# Designing a nanobody against a Ferroglobus SirA family protein

The target is a SirA family protein from Ferroglobus: MEADKILDLSGEVCPVTAIKTRAEFNKLREGETLKVVFTSKKSAESVAAEFRKNLVKAYVDGNKYVLILKR

The starting nanobody, numbered sequentially like the target: EVKLVESGGGLVQPGGSLRLSCAASGSSSSLNAMGWYRQTPGKQRDLVADIFSDFLSFYGDSVKGRFTISRDNTKNTVYLQMNSLKPEDTAVYYCYGTDNSGNEYWGQGTQVTVSS

In silico complex, binder last:
Amino acid sequence: MEADKILDLSGEVCPVTAIKTRAEFNKLREGETLKVVFTSKKSAESVAAEFRKNLVKAYVDGNKYVLILKR
Amino acid sequence: EVKLVESGGGLVQPGGSLRLSCAASGSSSSLNAMGWYRQTPGKQRDLVADIFSDFLSFYGDSVKGRFTISRDNTKNTVYLQMNSLKPEDTAVYYCYGTDNSGNEYWGQGTQVTVSS
């Protein structure tokens, strides 16, 4: 699934992953999507829980965890 | 066309367990998310649990620690293990799923009744 914006958080852990995701998500216009890429499963799960209502897709790509969030 | 077929509902005593199953058939496209909602008469459907892929799951507050959702992507099947059931868990449980285009699919519902 293509997204309007991409945020690569490879190598990052909480709380940095949550802070950066909130910042980029708040920049989205209504209906825009943000792809967020993690290497930490725990960080991906934590961010996904915070954004559960906006989560439209999640999947594993090799050693990375991917969330698609929609504003 | 995607069809969701639920099974496993029934009558159980408080403290008992049930396991619900839901199989998706039809289109070769994988569903992005699968899960369960429940509804009591006169109320809106409430999220029970859902799962994205096989790594990311969510639970309603009232079922955390008692229910476990799991998914077999090779069979397009989702399961809900319901333990320590309470009378307040009595409801019609609906399987649902979403595809990559955002279309929603719903099962027919299965009744779960928890009564002494």
């Amino acid at each position: 699934m293509e997204a309007d914006k991409i945020l690569d958080l490879s190598g990052e852990v909480c709380p940095v992953t949550a802070i950066k995701t909130r910042a980029e998500f708040n920049k989205l216009r209504e209906g825009e999507t943000l792809k967020v890429v993690f290497t930490s499963k725990k960080s991906a799960e934590s961010v996904a829980a915070e954004f559960r209502k906006n989560l439209v897709k999640a999947y594993v790509d090799g050693n990375k965890y991917v969330l698609i969030l929609k504003r | 066309e995607v069809k969701l077929v639920e099974s496993g509902g029934g009558l159980v005593q408080p403290g008992g367990s049930l396991r619900l199953s839901c199989a998706a058939s039809g289109s070769s496209s994988s569903l992005n998310a699968m899960g369960w909602y429940r509804q009591t008469p006169g109320k809106q459907r409430d999220l029970v649990a859902d799962i994205f892929s096989d790594f990311l799951s969510f639970y309603g507050d009232s079922v955390k620690g008692r229910f476990t959702i799991s998914r077999d992507n090779t069979k397009n099947t989702v399961y809900l293990q319901m333990n320590s059931l309470k009378p307040e868990d009595t409801a019609v449980y609906y399987c649902y799923g979403t595809d990559n285009s955002g279309n929603e699919y719903w099962g027919q519902g299965t009744q779960v009744t928890v009564s002494s």

All structures here are computer models, and all binding effects are predicted from them rather than measured.

## 1. Phe55→Trp + Gly102→Leu

The binder's Phe55, in CDR2, rests against target Lys41, Ala58, Tyr59, Val60 and Tyr65, while Gly102 in CDR3 has no stable contact. Versus the starting design, this mutant is predicted to bind much better.

Trp55 keeps those neighbours and adds target Ala44, Glu45 and Leu67, and Leu102 reaches target Asn54 and Val56. The binder's Tyr37 and Leu47 also engage target Arg52. Burying more nonpolar surface probably helps, though neither replacement can be credited alone. Both carry forward.

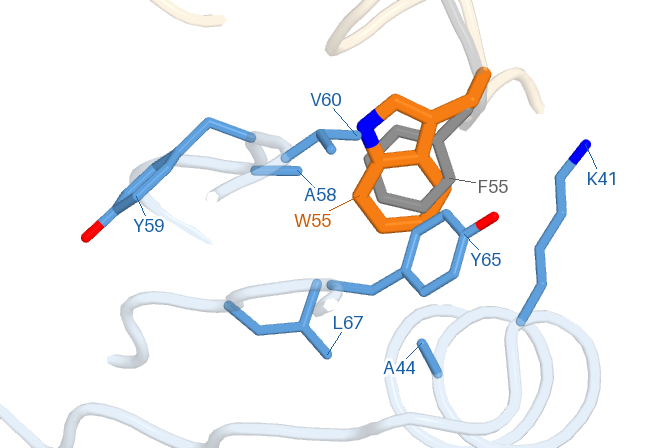
Phe55→Trp near target Lys41, Tyr59 and Tyr65, with the old side chain gray, the new one orange and target residues blue. These views use one predicted model apiece and draw its polar contacts as dashes; the text follows the consensus of the predictions, so the two can differ.

## 2. Asn32→Ser + Leu56→Met + Ser101→Arg + Leu102→His

Asn32 in CDR1 hydrogen-bonds to the backbone of target Val56, and Leu56 lies against target Glu45 and Ala48. Ser101 grazes target Lys70, while Leu102 covers target Asn54 and Val56. For this variant, the predicted strength of binding shrinks sharply.

The model finds no reliable binding position, so the new contacts are unknown. Shortening Asn32 and making Leu102 polar could both cost something. The mutant is dropped.

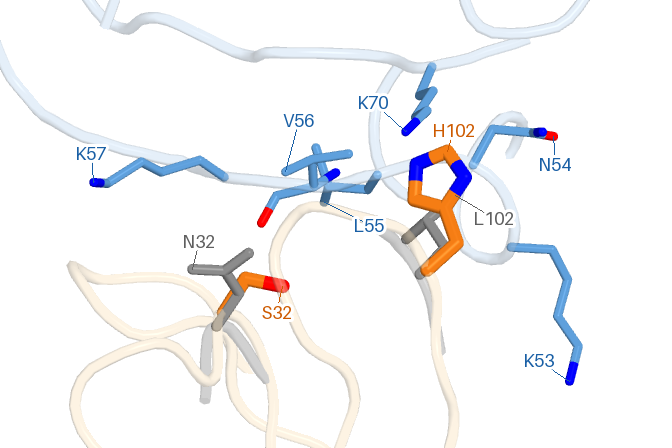
Leu102→His and Asn32→Ser, laid onto the earlier pose near target Asn54, Val56 and Lys70.

## 3. Trp55→Phe + Asn100→Ser

Trp55 spans the target's helix and strands around Tyr59, and Asn100 touches target Val56. Against the target, this pair makes for a much worse binder in the prediction.

Phe55 gives up target Ala44, Glu45 and Leu67, and Ser100 only brushes target Val56. Both smaller side chains probably leave surface uncovered, and neither is kept.

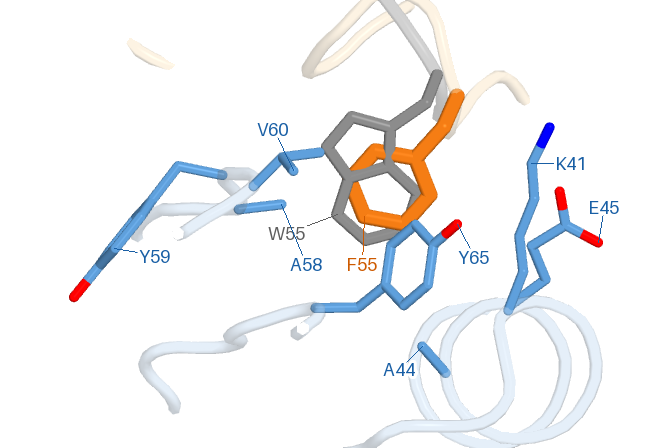
Trp55→Phe near target Ala44, Glu45 and Tyr59.

## 4. Asp50→Asn + Phe52→Asn + Ser53→Ala + Leu56→Ile

All four sit in CDR2. Asp50 forms a salt bridge with target Arg52, Phe52 touches target Arg52 and Leu55, Ser53 meets target Ala58, and Leu56 meets target Glu45 and Ala48. Predicted binding after these replacements is far weaker.

No dependable pose emerges. Losing a charge and an aromatic ring beside the same arginine is a plausible cause, and the mutant is discarded.

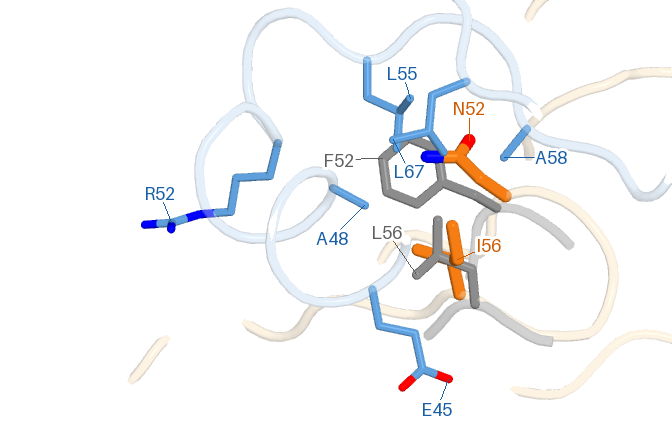
Leu56→Ile and Phe52→Asn near target Glu45, Ala48, Arg52 and Leu55.

## 5. Asn32→Thr + Asp50→Gly + Ser53→Glu + Phe58→Tyr

Asn32, Asp50 and Ser53 contact target Val56, Arg52 and Ala58 respectively. Phe58 lies across target Ala48, Ala49 and Arg52. The variant is expected to lose much of its affinity for the target.

Tyr58 keeps the same neighbours, but Thr32 and Gly50 hold nothing steadily and Glu53 hardly reaches target Ala58. Giving up a hydrogen bond and a salt bridge probably explains the drop. None is kept.

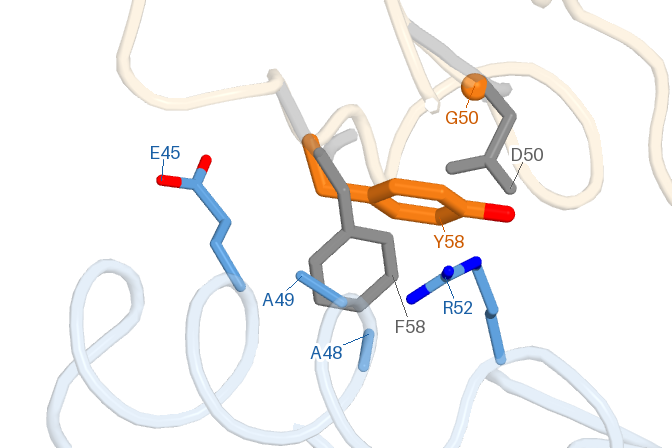
Phe58→Tyr and Asp50→Gly near target Ala48, Ala49 and Arg52, with the old binder laid onto the new pose.

## 6. Tyr96→Trp

Tyr96, at the base of CDR3, makes no lasting contact with the target. The modelled interface with Trp96 is likely better than that of the best design so far.

Trp96 has no lasting target contact either, so the contacts don't explain the gain. It carries forward.

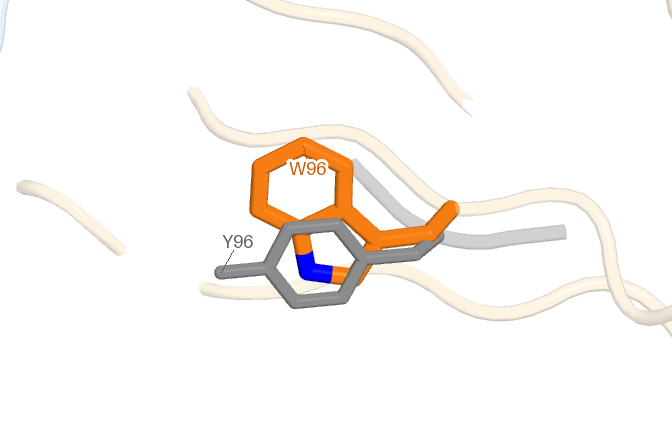
Tyr96→Trp, with no target residue close enough to draw.

## 7. Ala33→Ser + Asp50→Tyr

Ala33 in CDR1 has no regular partner on the target, and Asp50 pairs with target Arg52. Versus the best design so far, this mutant is predicted to bind much worse.

Ser33 hydrogen-bonds to the backbone of target Arg52. Tyr50 touches target Ala49 and Arg52 and bonds to the backbone of target Ala48 and Ala49. These additions seemingly fail to repay the lost salt bridge in this setting, so the pair is set aside.

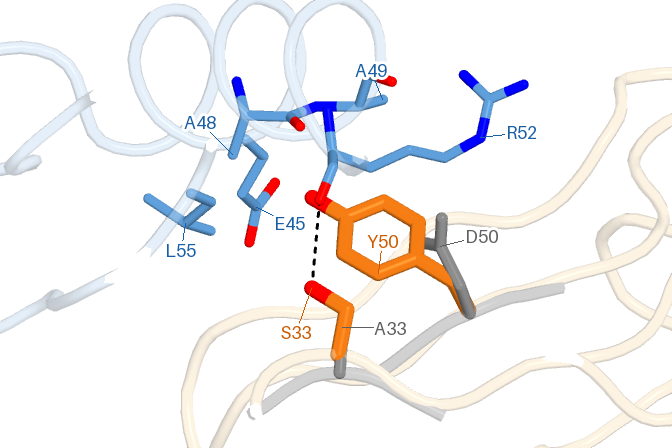
Asp50→Tyr and Ala33→Ser near target Ala48, Ala49 and Arg52, with the old binder laid onto the new pose.

## 8. Asp50→Pro + Phe52→Met + Asn100→Thr + Ser101→Phe

Asp50 and Phe52 both engage target Arg52, and Phe52 also touches target Leu55. Asn100 meets target Met1 and Val56, and Ser101 skims target Lys70. For this variant, the computed strength of binding shrinks greatly.

The model cannot place it with confidence. Proline removes the charge and may distort its strand, though any of the four could be responsible. All are dropped.

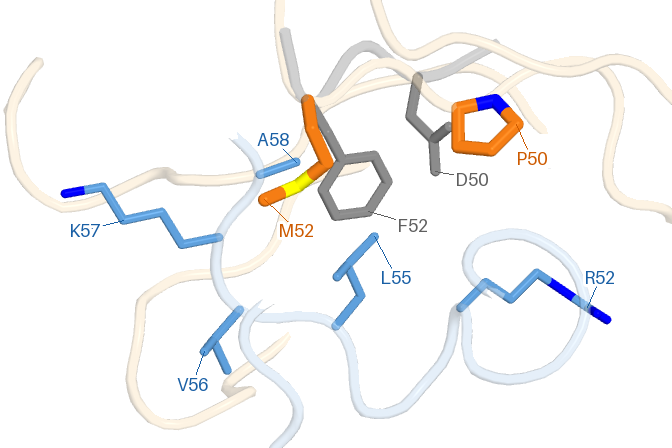
Phe52→Met and Asp50→Pro near target Arg52, Leu55 and Val56.

## 9. Phe58→Trp

Phe58 covers target Ala48, Ala49 and Arg52, where the helix ends. Against the target, Phe58→Trp makes for a far worse predicted binder.

Trp58 touches the same residues, but the binder's Phe52 loses target Arg52 and its Trp55 loses target Tyr59. The larger ring may nudge its neighbours out of place here. Phe58 stays.

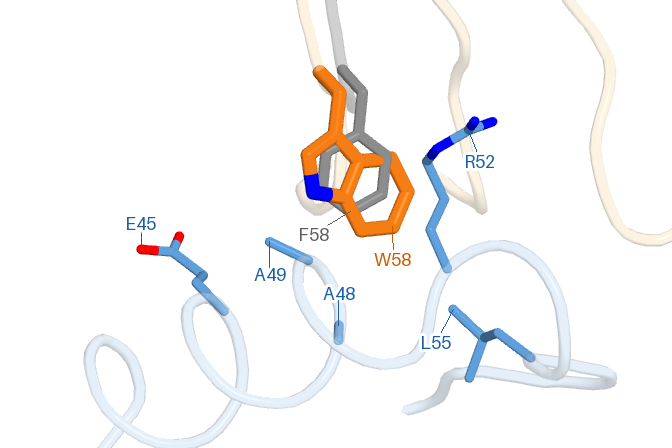
Phe58→Trp near target Ala48, Ala49 and Arg52.

## 10. Asp50→Tyr

Asp50 supplies the negative charge facing target Arg52. Binding after Asp50→Tyr is predicted to be much weaker.

No trustworthy pose is found, which suggests that this design leans heavily on the salt bridge. Asp50 stays.

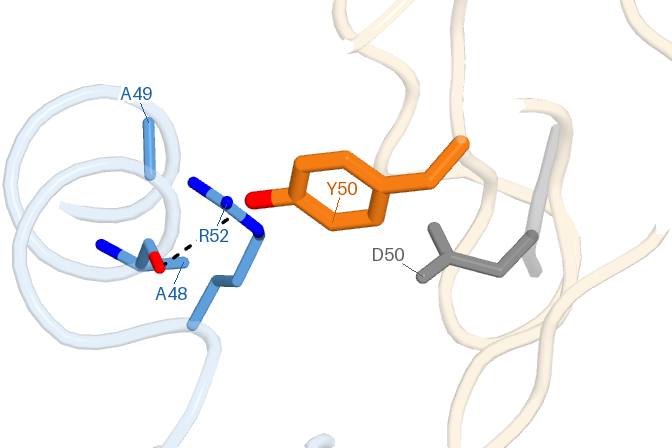
Asp50→Tyr near target Ala48, Ala49 and Arg52.

## 11. Ala33→Ser

Ala33 does not consistently touch the target. The Ala33→Ser variant is expected to lose considerable affinity.

Ser33 finds no partner, and the binder's Phe52 slips off target Arg52. An unpaired hydroxyl may be costly, but the contacts hardly account for so large a drop. The replacement is not kept.

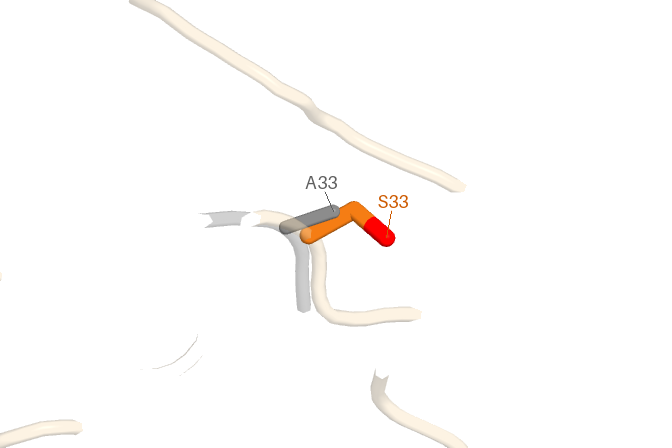
Ala33→Ser, with no target residue near enough to show.

## 12. Phe52→Val + Leu56→Met

Phe52 sits against target Arg52 and Leu55, and Leu56 against target Glu45 and Ala48. This mutant's modelled interface is likely far worse than that of the best design so far.

Met56 adds target Leu67, and the binder's Ser53 bonds to the backbone of target Ala58. However, Val52 holds only target Leu55, and the binder's Tyr37 and Leu47 let go of target Arg52. Loosening around that arginine probably outweighs the gains, and the pair is dropped.

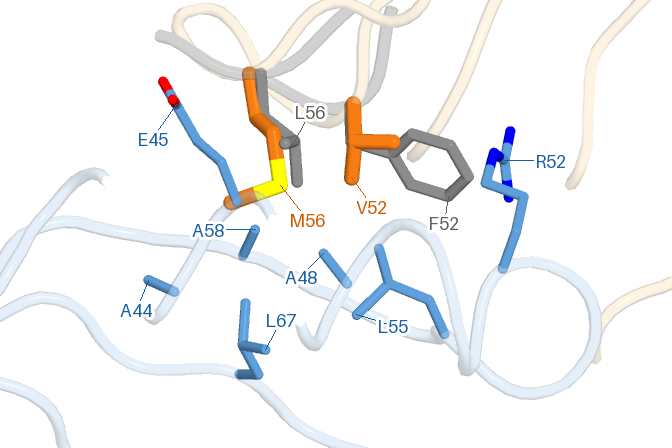
Leu56→Met and Phe52→Val near target Glu45, Arg52, Leu55 and Leu67.

## 13. Asp50→Tyr + Ser53→Val

Asp50 is ion-paired with target Arg52, and Ser53 touches target Ala58. Versus the best design so far, the mutant binds much worse in the prediction.

Tyr50 leans on target Arg52, but the binder's Tyr37, Leu47 and Phe52 all lose it, and Val53 only grazes target Ala58. The arginine again looks poorly held, and neither replacement is kept.

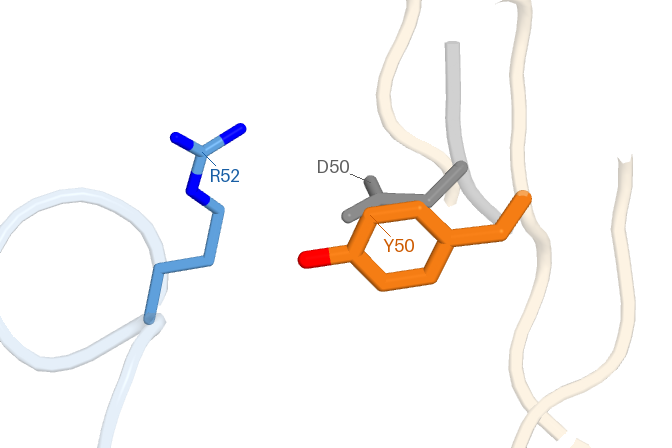
Asp50→Tyr beside target Arg52.

## 14. Ala33→Ser + Asp50→Tyr + Phe58→Trp + Asn100→Ala

Ala33 has no stable contact, and Asp50 bridges to target Arg52. Phe58 covers target Ala48, Ala49 and Arg52, while Asn100 touches target Met1 and Val56. For this variant, the predicted strength of binding grows.

Ser33 bonds to the backbone of target Arg52. Tyr50 takes over Phe58's former patch, Trp58 touches only target Ala49, and Ala100 brushes target Val56. The binder's Phe52 shifts to lie along target Leu55 through Ala58.

The first three replacements each hurt alone, so they may depend on one another, with Trp58 perhaps leaving room for Tyr50. Ala100 is never tested alone and may also matter. All four carry forward.

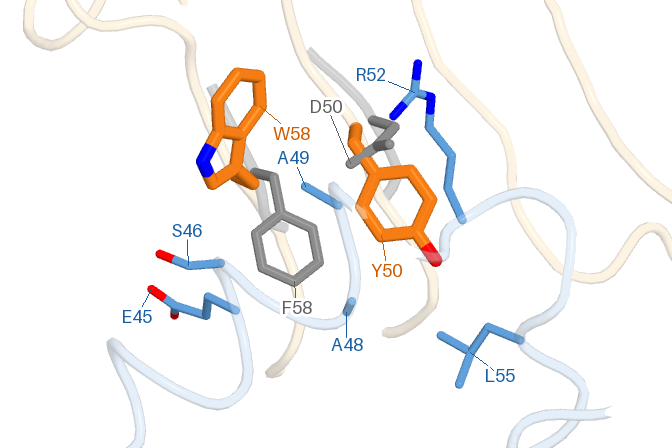
Phe58→Trp and Asp50→Tyr near target Ala48, Ala49 and Arg52, with the old binder laid onto the new pose.

## 15. Tyr50→Asp + Phe52→Tyr + Trp58→Phe + Ala100→Ser

Tyr50 covers target Ala48, Ala49 and Arg52, and Phe52 runs along target Leu55 through Ala58. Trp58 touches target Ala49, and Ala100 skims target Val56. Against the target, these replacements make for a much worse predicted binder.

Asp50 restores the salt bridge, Phe58 regains its patch, and Ser100 makes only glancing contacts. Tyr52 bonds to the backbone of target Arg52 but leaves target Val56 through Ala58. The binder's Ser33 loses its hydrogen bond, and its Trp96 loses contacts it had acquired with target Arg52 and Lys53. The two arrangements apparently mix poorly, and the mutant is dropped.

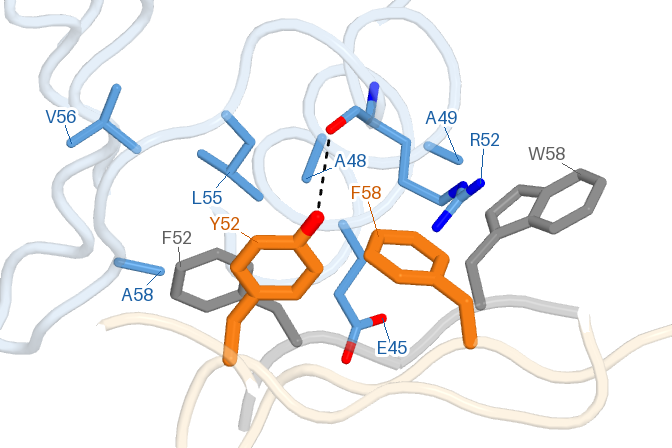
Phe52→Tyr and Trp58→Phe near target Ala49, Arg52 and Leu55.

## 16. Asn32→Asp + Ser33→Val + Tyr50→Asp + Trp55→Phe

Asn32 lightly touches target Leu55 and Val56, Ser33 and Tyr50 hold target Arg52, and Trp55 covers the patch around target Tyr59. Computed binding after these replacements is far weaker.

No convincing pose results. Valine cannot make serine's side-chain hydrogen bond, and two large rings are removed or shrunk, so several losses may add up. None is kept.

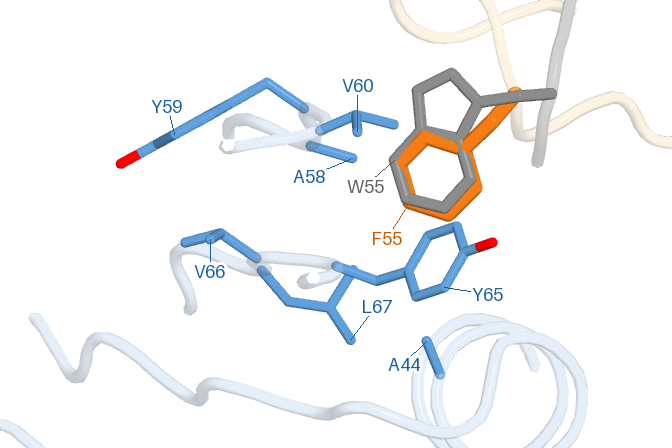
Trp55→Phe near target Tyr59, Val60 and Tyr65.

## What this target wants

The best design overall is mutant 14, predicted to bind far better than the start: EVKLVESGGGLVQPGGSLRLSCAASGSSSSLNSMGWYRQTPGKQRDLVAYIFSDWLSWYGDSVKGRFTISRDNTKNTVYLQMNSLKPEDTAVYYCWGTDASLNEYWGQGTQVTVSS

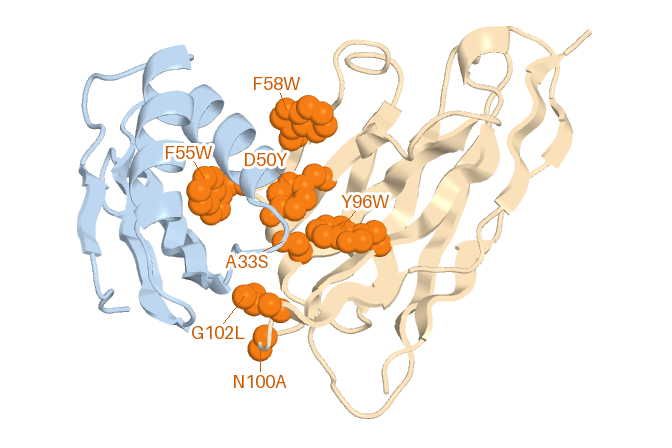
The final complex, with the target pale blue, the binder pale orange and side chains that differ from the start as orange spheres.

The predictions favor surrounding target Arg52. In the final binder, Ser33 and Tyr37 hydrogen-bond to it, while Leu47, Tyr50 and Trp96 press against it. An Asp50 salt bridge also serves, and Tyr50 comes out ahead only alongside Ser33, Trp58 and Ala100.

They also favor large nonpolar side chains in CDR2: Trp55 on the patch around target Tyr59 and Tyr65, Phe52 along target Leu55 through Ala58, and Leu56 and Trp58 on the target's helix. In CDR3, Leu102 covers target Asn54, Val56 and Lys70, and Glu104 forms a salt bridge with target Lys53.

The models argue against shrinking the rings at binder positions 52 and 55, although those changes always come with others. They also disfavor removing Asp50 without refitting its neighbours, or installing only part of the arrangement around target Arg52.